# Designing a minibinder against sulfite reductase

The target, a sulfite reductase sequence from Alphaproteobacteria (possibly a single domain): MRNVITANRLEDGIVVYLGHTGDWTSDLAAARVVDSRHDLEALEKIAAAAVAACHVVGVYAMDVDLSSGKPMPKSVREKIRAAHRQTFKDLTEIEIR

The starting design, a 94-residue helical minibinder: MSELEKQKIKVAKAIEKRIKDYIFIKEKIKKAIKEGKNEKLEILYYRLEIVLEALKDFIEVLRKLGEKELVSHYSNILKRMRRFEKDVFKELNQ

In silico complex, binder last:
């Protein structure tokens, strides 16, 4: 099982992922991937601190596929959520790019 | 302005942006239903569900910040949005 931590950034509401340096990035490809419960719990503690600091909301662990060499979403829901910044412009239309 | 007040403003702005996303998505859903574009409707349903979950999470932060009247206001709006979400789910399963 492979997981990343995801949330919504409080400042602007965008989808973010917990990165390798404890930063929050909108780029899933830059997310920290863990493959054990022990390491996931460590990431969850970092995320909980970010919630307490009011930096992010809605924290959860997302299952990812690493077969391509990068973390990729596995479910349709998570694919759509991850593509928000890449393909969906919430300012105009859903079919834009 | 205090840090708490700055956070209240940021959360309210995030909620308003998600309400705008909802309005846009709802309009596209209505068009997709009229035009029988079932594949697009499924994608739009997921977009709708994602926006409503984000709204719920931001409203909970606003609640923790003590904005009871704003929370009541936004929670009532979200309740109506959830009813629309259920209608769309029914359309997808017919």
């Amino acid at each position: 099982m492979r997981n990343v931590i995801t949330a919504n950034r409080l400042e602007d509401g965008i989808v973010v992922y917990l990165g390798h340096t404890g930063d929050w990035t909108s780029d899933l490809a830059a997310a920290r991937v863990v493959d054990s419960r022990h390491d996931l719990e460590a990431l969850e503690k970092i995320a909980a601190a970010a919630v307490a600091a009011c930096h992010v909301v809605g924290v959860y662990a997302m299952d990812v596929d690493l077969s391509s060499g990068k973390p990729m979403p596995k479910s349709v829901r998570e694919k759509i959520r991850a593509a928000h910044r890449q393909t969906f412009k919430d300012l105009t239309e859903i079919e834009i790019r | 302005m205090s840090e708490l007040e700055k956070q209240k403003i940021k959360v309210a702005k995030a909620i308003e942006k998600r309400i705008k996303d909802y309005i846009f998505i709802k309009e596209k859903i209505k068009k997709a239903i009229k035009e029988g574009k079932n594949e697009k409707l499924e994608i739009l349903y997921y977009r709708l569900e994602i926006v409503l979950e984000a709204l719920k999470d931001f409203i909970e932060v606003l609640r923790k910040l003590g904005e009871k009247e704003l929370v009541s206001h936004y929670s009532n709006i979200l309740k109506r949005m959830r009813r629309f979400e259920k209608d769309v789910f029914k359309e997808l399963n017919q």

The binder meets the target with its first two helices. One part of the site is mostly loops, including target Leu10, Cys54, Val57 and Gly58. The other is helical and mixes the target's hydrophobic Val76, Ile80 and Phe88 with its positively charged Arg77 and Arg81.

Nothing here is measured in an assay; every structure and every effect on binding is a model's prediction. Each candidate adds one mutation to the running best, which at first is the starting design.

## 1. D57S

Is D57S, in helix 2, predicted to improve, impair or maintain binding?

It likely maintains it. Binder Asp57 rests against target Val57 and Gly58, while the shorter serine keeps only Val57. The carboxylate appears to add little here, but with no gain the running best stands.

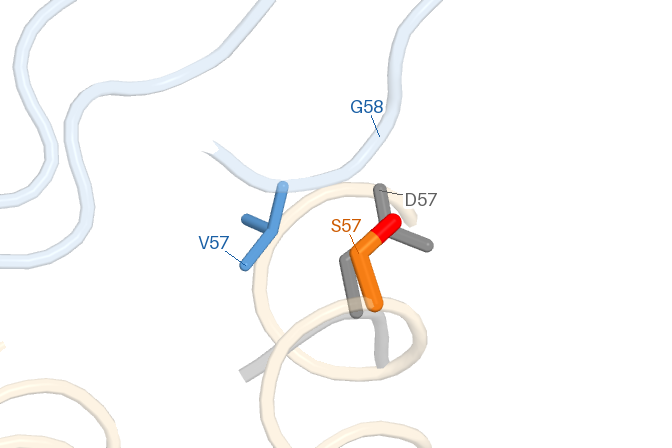
D57S beside target Val57 and Gly58, with the old side chain in gray, the new one in orange and target residues in blue. Throughout, dashed lines are the polar contacts of just the one model drawn; the discussion ignores those that don't recur across predictions.

## 2. D21A

Does D21A, in helix 1, raise, lower or preserve predicted binding?

It preserves it, and is not kept. Neither aspartate nor alanine holds a lasting contact with the target. Elsewhere, binder Arg18 gains a hydrogen bond to the backbone of target Gly13 while binder Phe24 leaves target Phe88, changes that may offset each other.

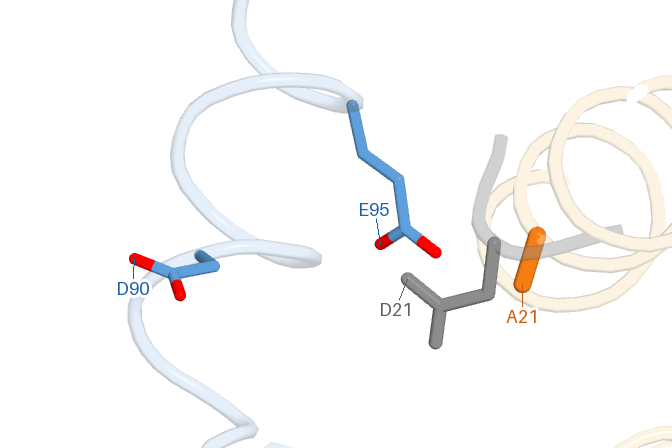
D21A, shown with target Asp90 and Glu95.

## 3. I50V

With I50V in helix 2, would you expect a stronger or weaker binder?

Far weaker, by prediction, so isoleucine stays. Binder Ile50 nestles against target Arg77, Ile80 and Arg81, whereas the valine candidate cannot be placed reliably on the target. Valine is just one carbon smaller, which suggests that this spot needs to be filled closely.

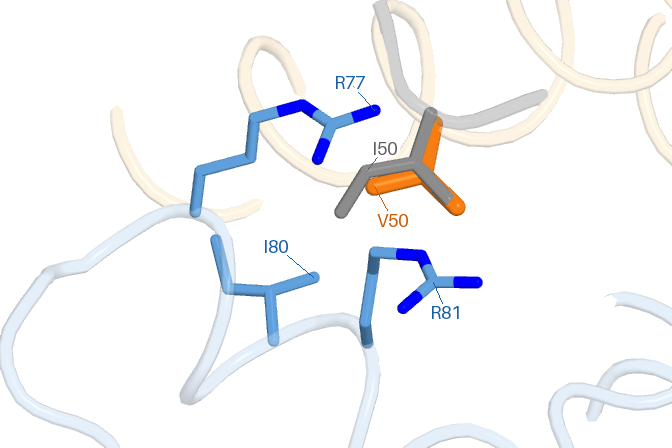
I50V, shown with target Arg77, Ile80 and Arg81.

## 4. R47K

Is the candidate with R47K, in helix 2, predicted to outperform the running best?

No, it underperforms and is set aside. Binder Arg47 grazes target Ile80, His84 and Phe88, while lysine settles against His84. Binder Arg18, Asp21 and Glu49 gain contact with target Phe88, Leu91 and Arg77 respectively, and binder Phe24 loses Phe88. These shifts do not readily explain the decline.

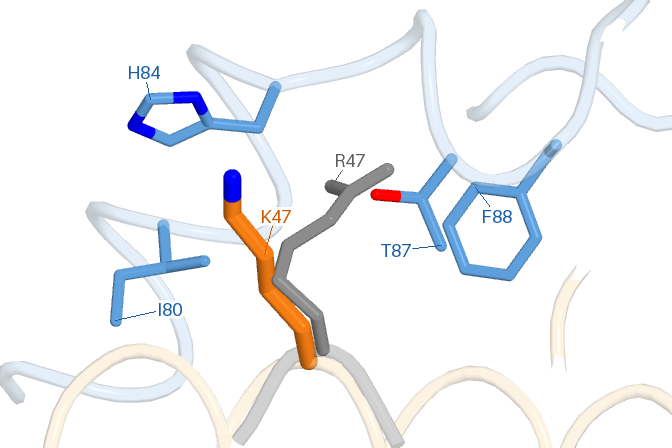
R47K, shown with target Ile80, His84, Thr87 and Phe88.

## 5. K28E

What is the predicted binding outcome of K28E, in helix 1?

No meaningful shift, and the running best stands. Neither side chain steadily engages the target, which probably explains why reversing the charge is tolerated. A new contact between binder Lys10 and target Glu11 brings no evident benefit.

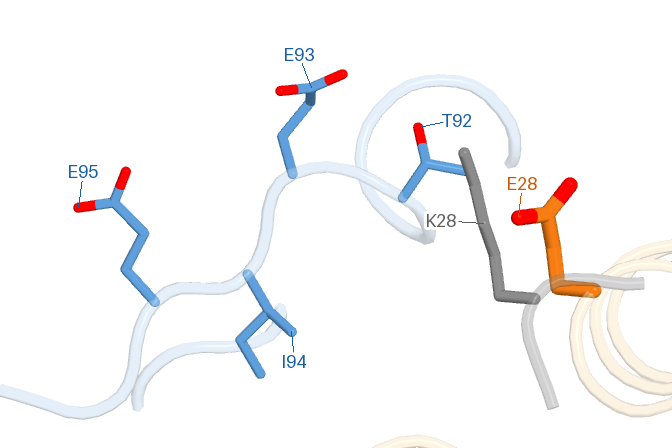
K28E, shown with target Thr92, Glu93, Ile94 and Glu95.

## 6. E49K

Would you estimate that E49K, in helix 2, improves, impairs or maintains binding?

It is predicted to impair it severely, and is dropped. Binder Glu49 forms a salt bridge with target Arg77; with lysine, no dependable bound arrangement emerges. The likely cause is that an attraction gives way to repulsion between positive charges.

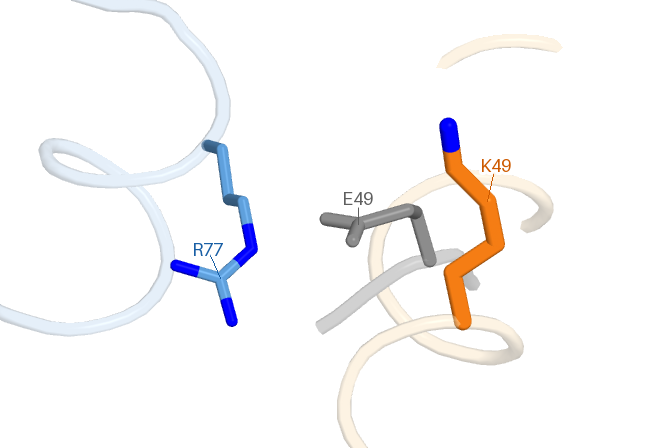
E49K, shown with target Arg77.

## 7. Q7I

Does Q7I, in helix 1, raise, lower or preserve predicted binding?

It raises it, and this candidate becomes the running best. Binder Gln7 and its replacement both lie against target Cys54, and binder Glu49 now packs against target Arg77 as well as pairing with its charge. A hydrophobic isoleucine plausibly suits the fairly nonpolar cysteine better than a polar amide does.

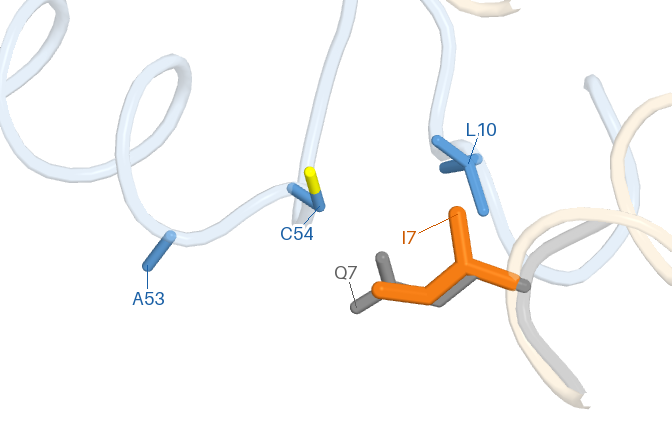
Q7I, shown with target Leu10, Ala53 and Cys54.

## 8. A54R

If A54R is made in helix 2, is the modelled binder stronger or weaker?

Weaker, so alanine stays. Binder Ala54 only brushes target Asn8. Arginine makes fuller contact there, but binder Lys10, Arg47 and Phe58 lose target Leu10, Ile80 and Gly13 respectively. The bulky side chain may be wedging the surfaces apart.

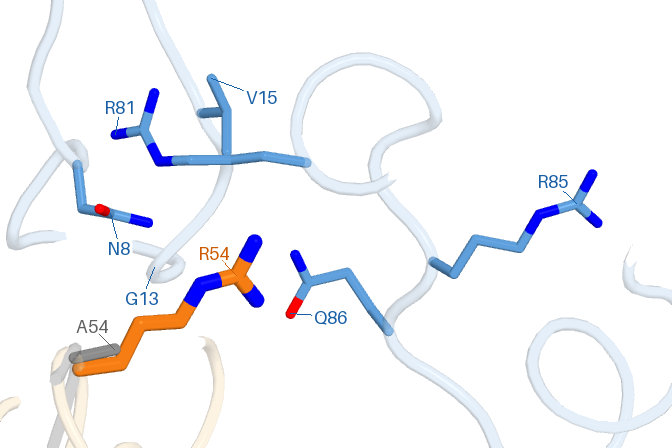
A54R, shown with target Asn8, Gly13, Val15, Arg81, Arg85 and Gln86.

## 9. D87N

Is it fair to say that D87N, in helix 3, beats the running best in predicted binding?

No, the two are on par, and the mutation is not kept. Binder position 87 has no persistent target contact as either aspartate or asparagine, so its charge probably matters little to the interface.

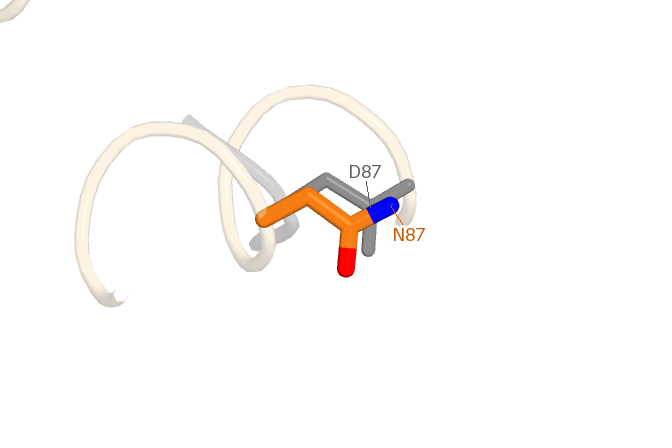
D87N, with no target residue near enough to be drawn.

## 10. Y46Q

What does Y46Q, in helix 2, do to predicted binding?

It brings a large reduction, so tyrosine stays. Binder Tyr46 covers target Val76, Arg77 and Ile80, while glutamine only skims the latter two. Packing also lapses between binder Ile43 and target Ile80, and between binder Glu49 and target Arg77. The broad ring seems to supply a surface that a slim, polar side chain cannot.

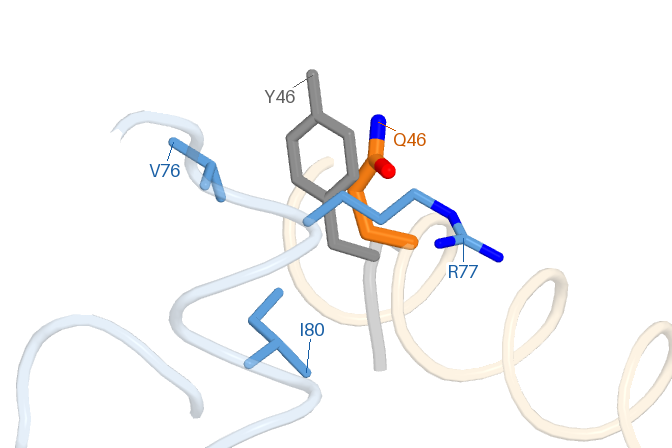
Y46Q, shown with target Val76, Arg77 and Ile80.

## 11. D21Y

Is D21Y, in helix 1, expected to improve, impair or maintain binding?

It likely maintains it, leaving the running best unchanged. Binder Asp21 scarcely reaches target Gln86 and Phe88. Tyrosine lies against Phe88 and Leu91, and binder Arg18 gains a hydrogen bond to the target's Gly13 backbone. However, binder Phe24, Arg47 and Glu49 lose packing, so gains and losses may cancel.

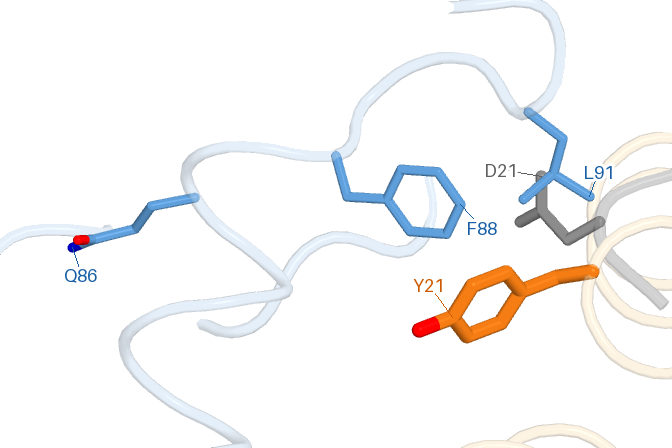
D21Y, shown with target Gln86, Phe88 and Leu91.

## 12. K20V

Does K20V, in helix 1, raise, lower or preserve computed binding?

It preserves it, and is not carried forward. Valine sits against target Phe88, which binder Lys20 only grazes. The pairing is chemically reasonable, but as with D21Y, added hydrophobic contact here yields no net gain.

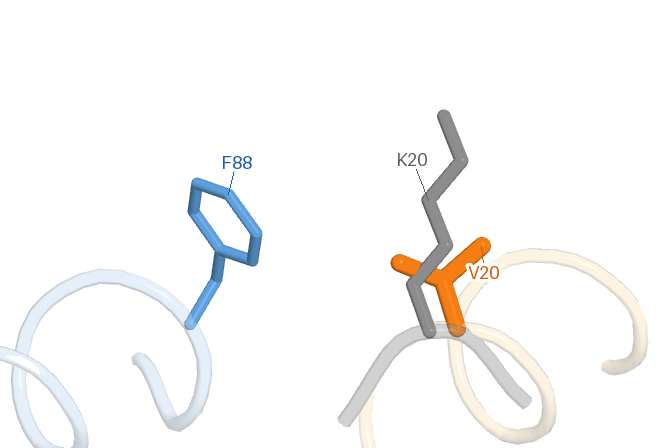
K20V, shown with target Phe88.

## 13. F58K

Would you expect F58K, in helix 2, to give a stronger or weaker binder?

Weaker, in the prediction, so phenylalanine stays. Binder Phe58 presses against target Leu10, Gly13 and Val57. Lysine keeps just a glancing contact with Val57, and binder Arg47 loses target Ile80. This nonpolar patch appears to prefer an aromatic ring to a flexible, charged chain.

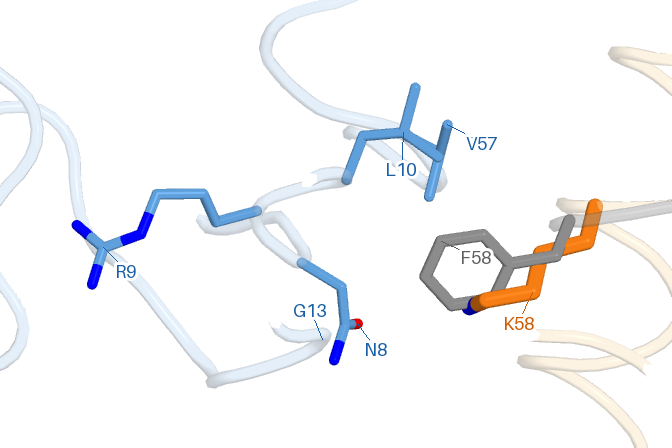
F58K, shown with target Asn8, Arg9, Leu10, Gly13 and Val57.

## 14. V11D

Does the candidate with V11D, in helix 1, outperform the running best in predicted binding?

No, it falls far short and is dropped. Binder Val11 makes hydrophobic contact with target Leu10, while the aspartate candidate has no trustworthy placement on the target. Burying a negative charge against leucine is probably too costly.

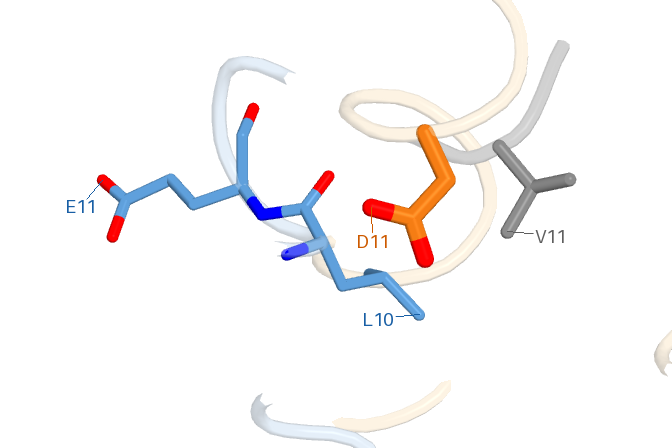
The V11D candidate laid onto the earlier design's pose, with target Leu10 and Glu11.

## 15. E49Q

What is the computed binding outcome of E49Q, in helix 2?

A reduction, so glutamate stays. Binder Glu49 has both packing and a salt bridge with target Arg77, but the similarly sized, neutral glutamine holds no stable contact. Together with the larger drop for E49K, this points to the negative charge as what matters.

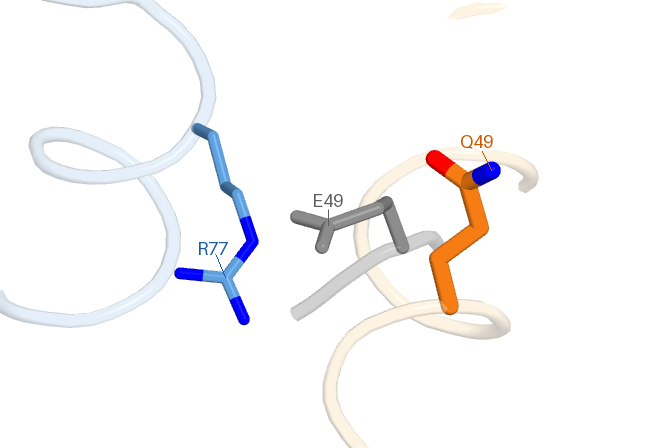
E49Q, shown with target Arg77.

## 16. D57S

With Q7I now in place, is D57S predicted to improve, impair or maintain binding?

It likely maintains it, and is not adopted. As before, serine keeps the contact with target Val57 and gives up the one binder Asp57 makes with target Gly58, which seems dispensable.

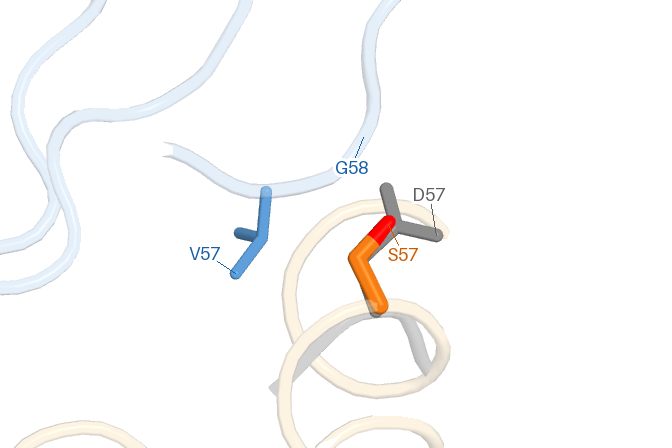
D57S, shown with target Val57 and Gly58.

## 17. A14Q

Does A14Q, in helix 1, raise, lower or preserve predicted binding?

It raises it, and joins Q7I in the running best. Binder Ala14 has no regular target partner, whereas glutamine hydrogen-bonds to the backbone of target Leu10 and Glu11 and leans on Asp12. Binder Lys10 also gains a salt bridge with target Glu11. These polar links to the loop apparently outweigh the packing lost by binder Phe24, Ile43 and Phe58.

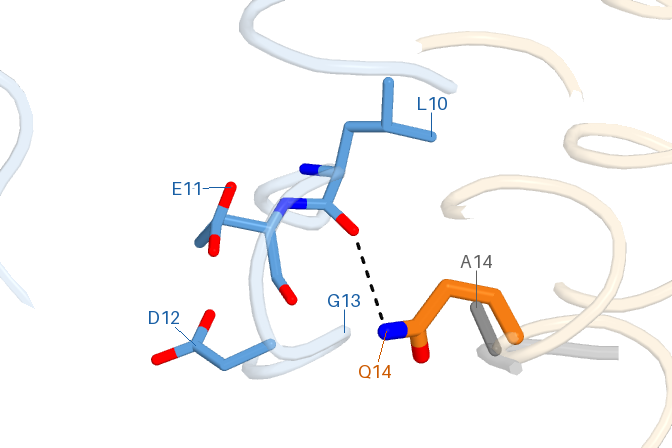
A14Q, shown with target Leu10, Glu11, Asp12 and Gly13.

## 18. D57S

If D57S is added to Q7I and A14Q, is the modelled binder stronger or weaker?

Neither; it is comparable, and the running best stands. Serine again retains target Val57 and loses Gly58. Binder Ile43 regains target Ile80 without a clear effect.

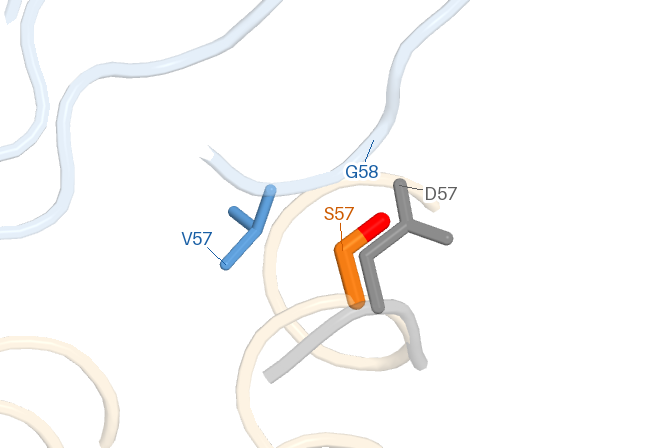
D57S, shown with target Val57 and Gly58.

## The best design and what the target wants

The overall best carries Q7I and A14Q, has a confidently modelled interface and is predicted to bind far better than the start: MSELEKIKIKVAKQIEKRIKDYIFIKEKIKKAIKEGKNEKLEILYYRLEIVLEALKDFIEVLRKLGEKELVSHYSNILKRMRRFEKDVFKELNQ

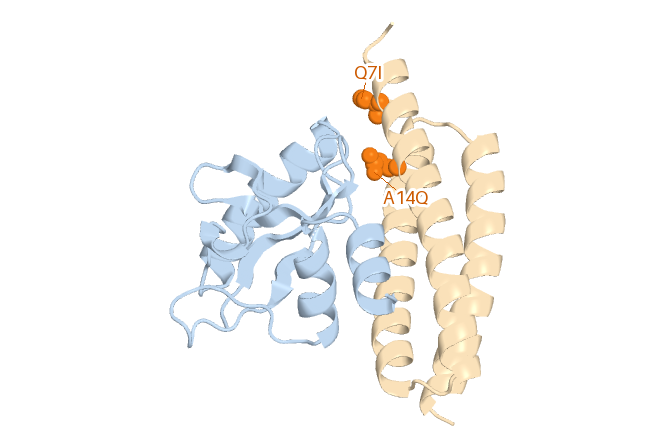
The final complex, with the target in pale blue, the binder in pale orange and the Q7I and A14Q side chains as orange spheres.

On the target's helical patch around Arg77 and Ile80, the predictions favor a broad aromatic ring at binder position 46, the full bulk of isoleucine at 50 and a negative charge at 49. They also prefer arginine to lysine at 47; in the final complex, this arginine hydrogen-bonds to target His84.

Along the target's loops, they favor hydrophobic binder side chains: Ile7 against Cys54, Val11 against Leu10, and Phe58 against Leu10 and Val57. Binder position 14 benefits from glutamine, a polar side chain long enough to reach the loop's backbone.

The predictions argue against a charge at binder position 11 or 58, a smaller side chain at 46 or 50, a neutral or positive one at 49, and bulky arginine in place of Ala54. The mutations tried at binder positions 20, 21, 28, 57 and 87 make little difference, even when they add contact with the target.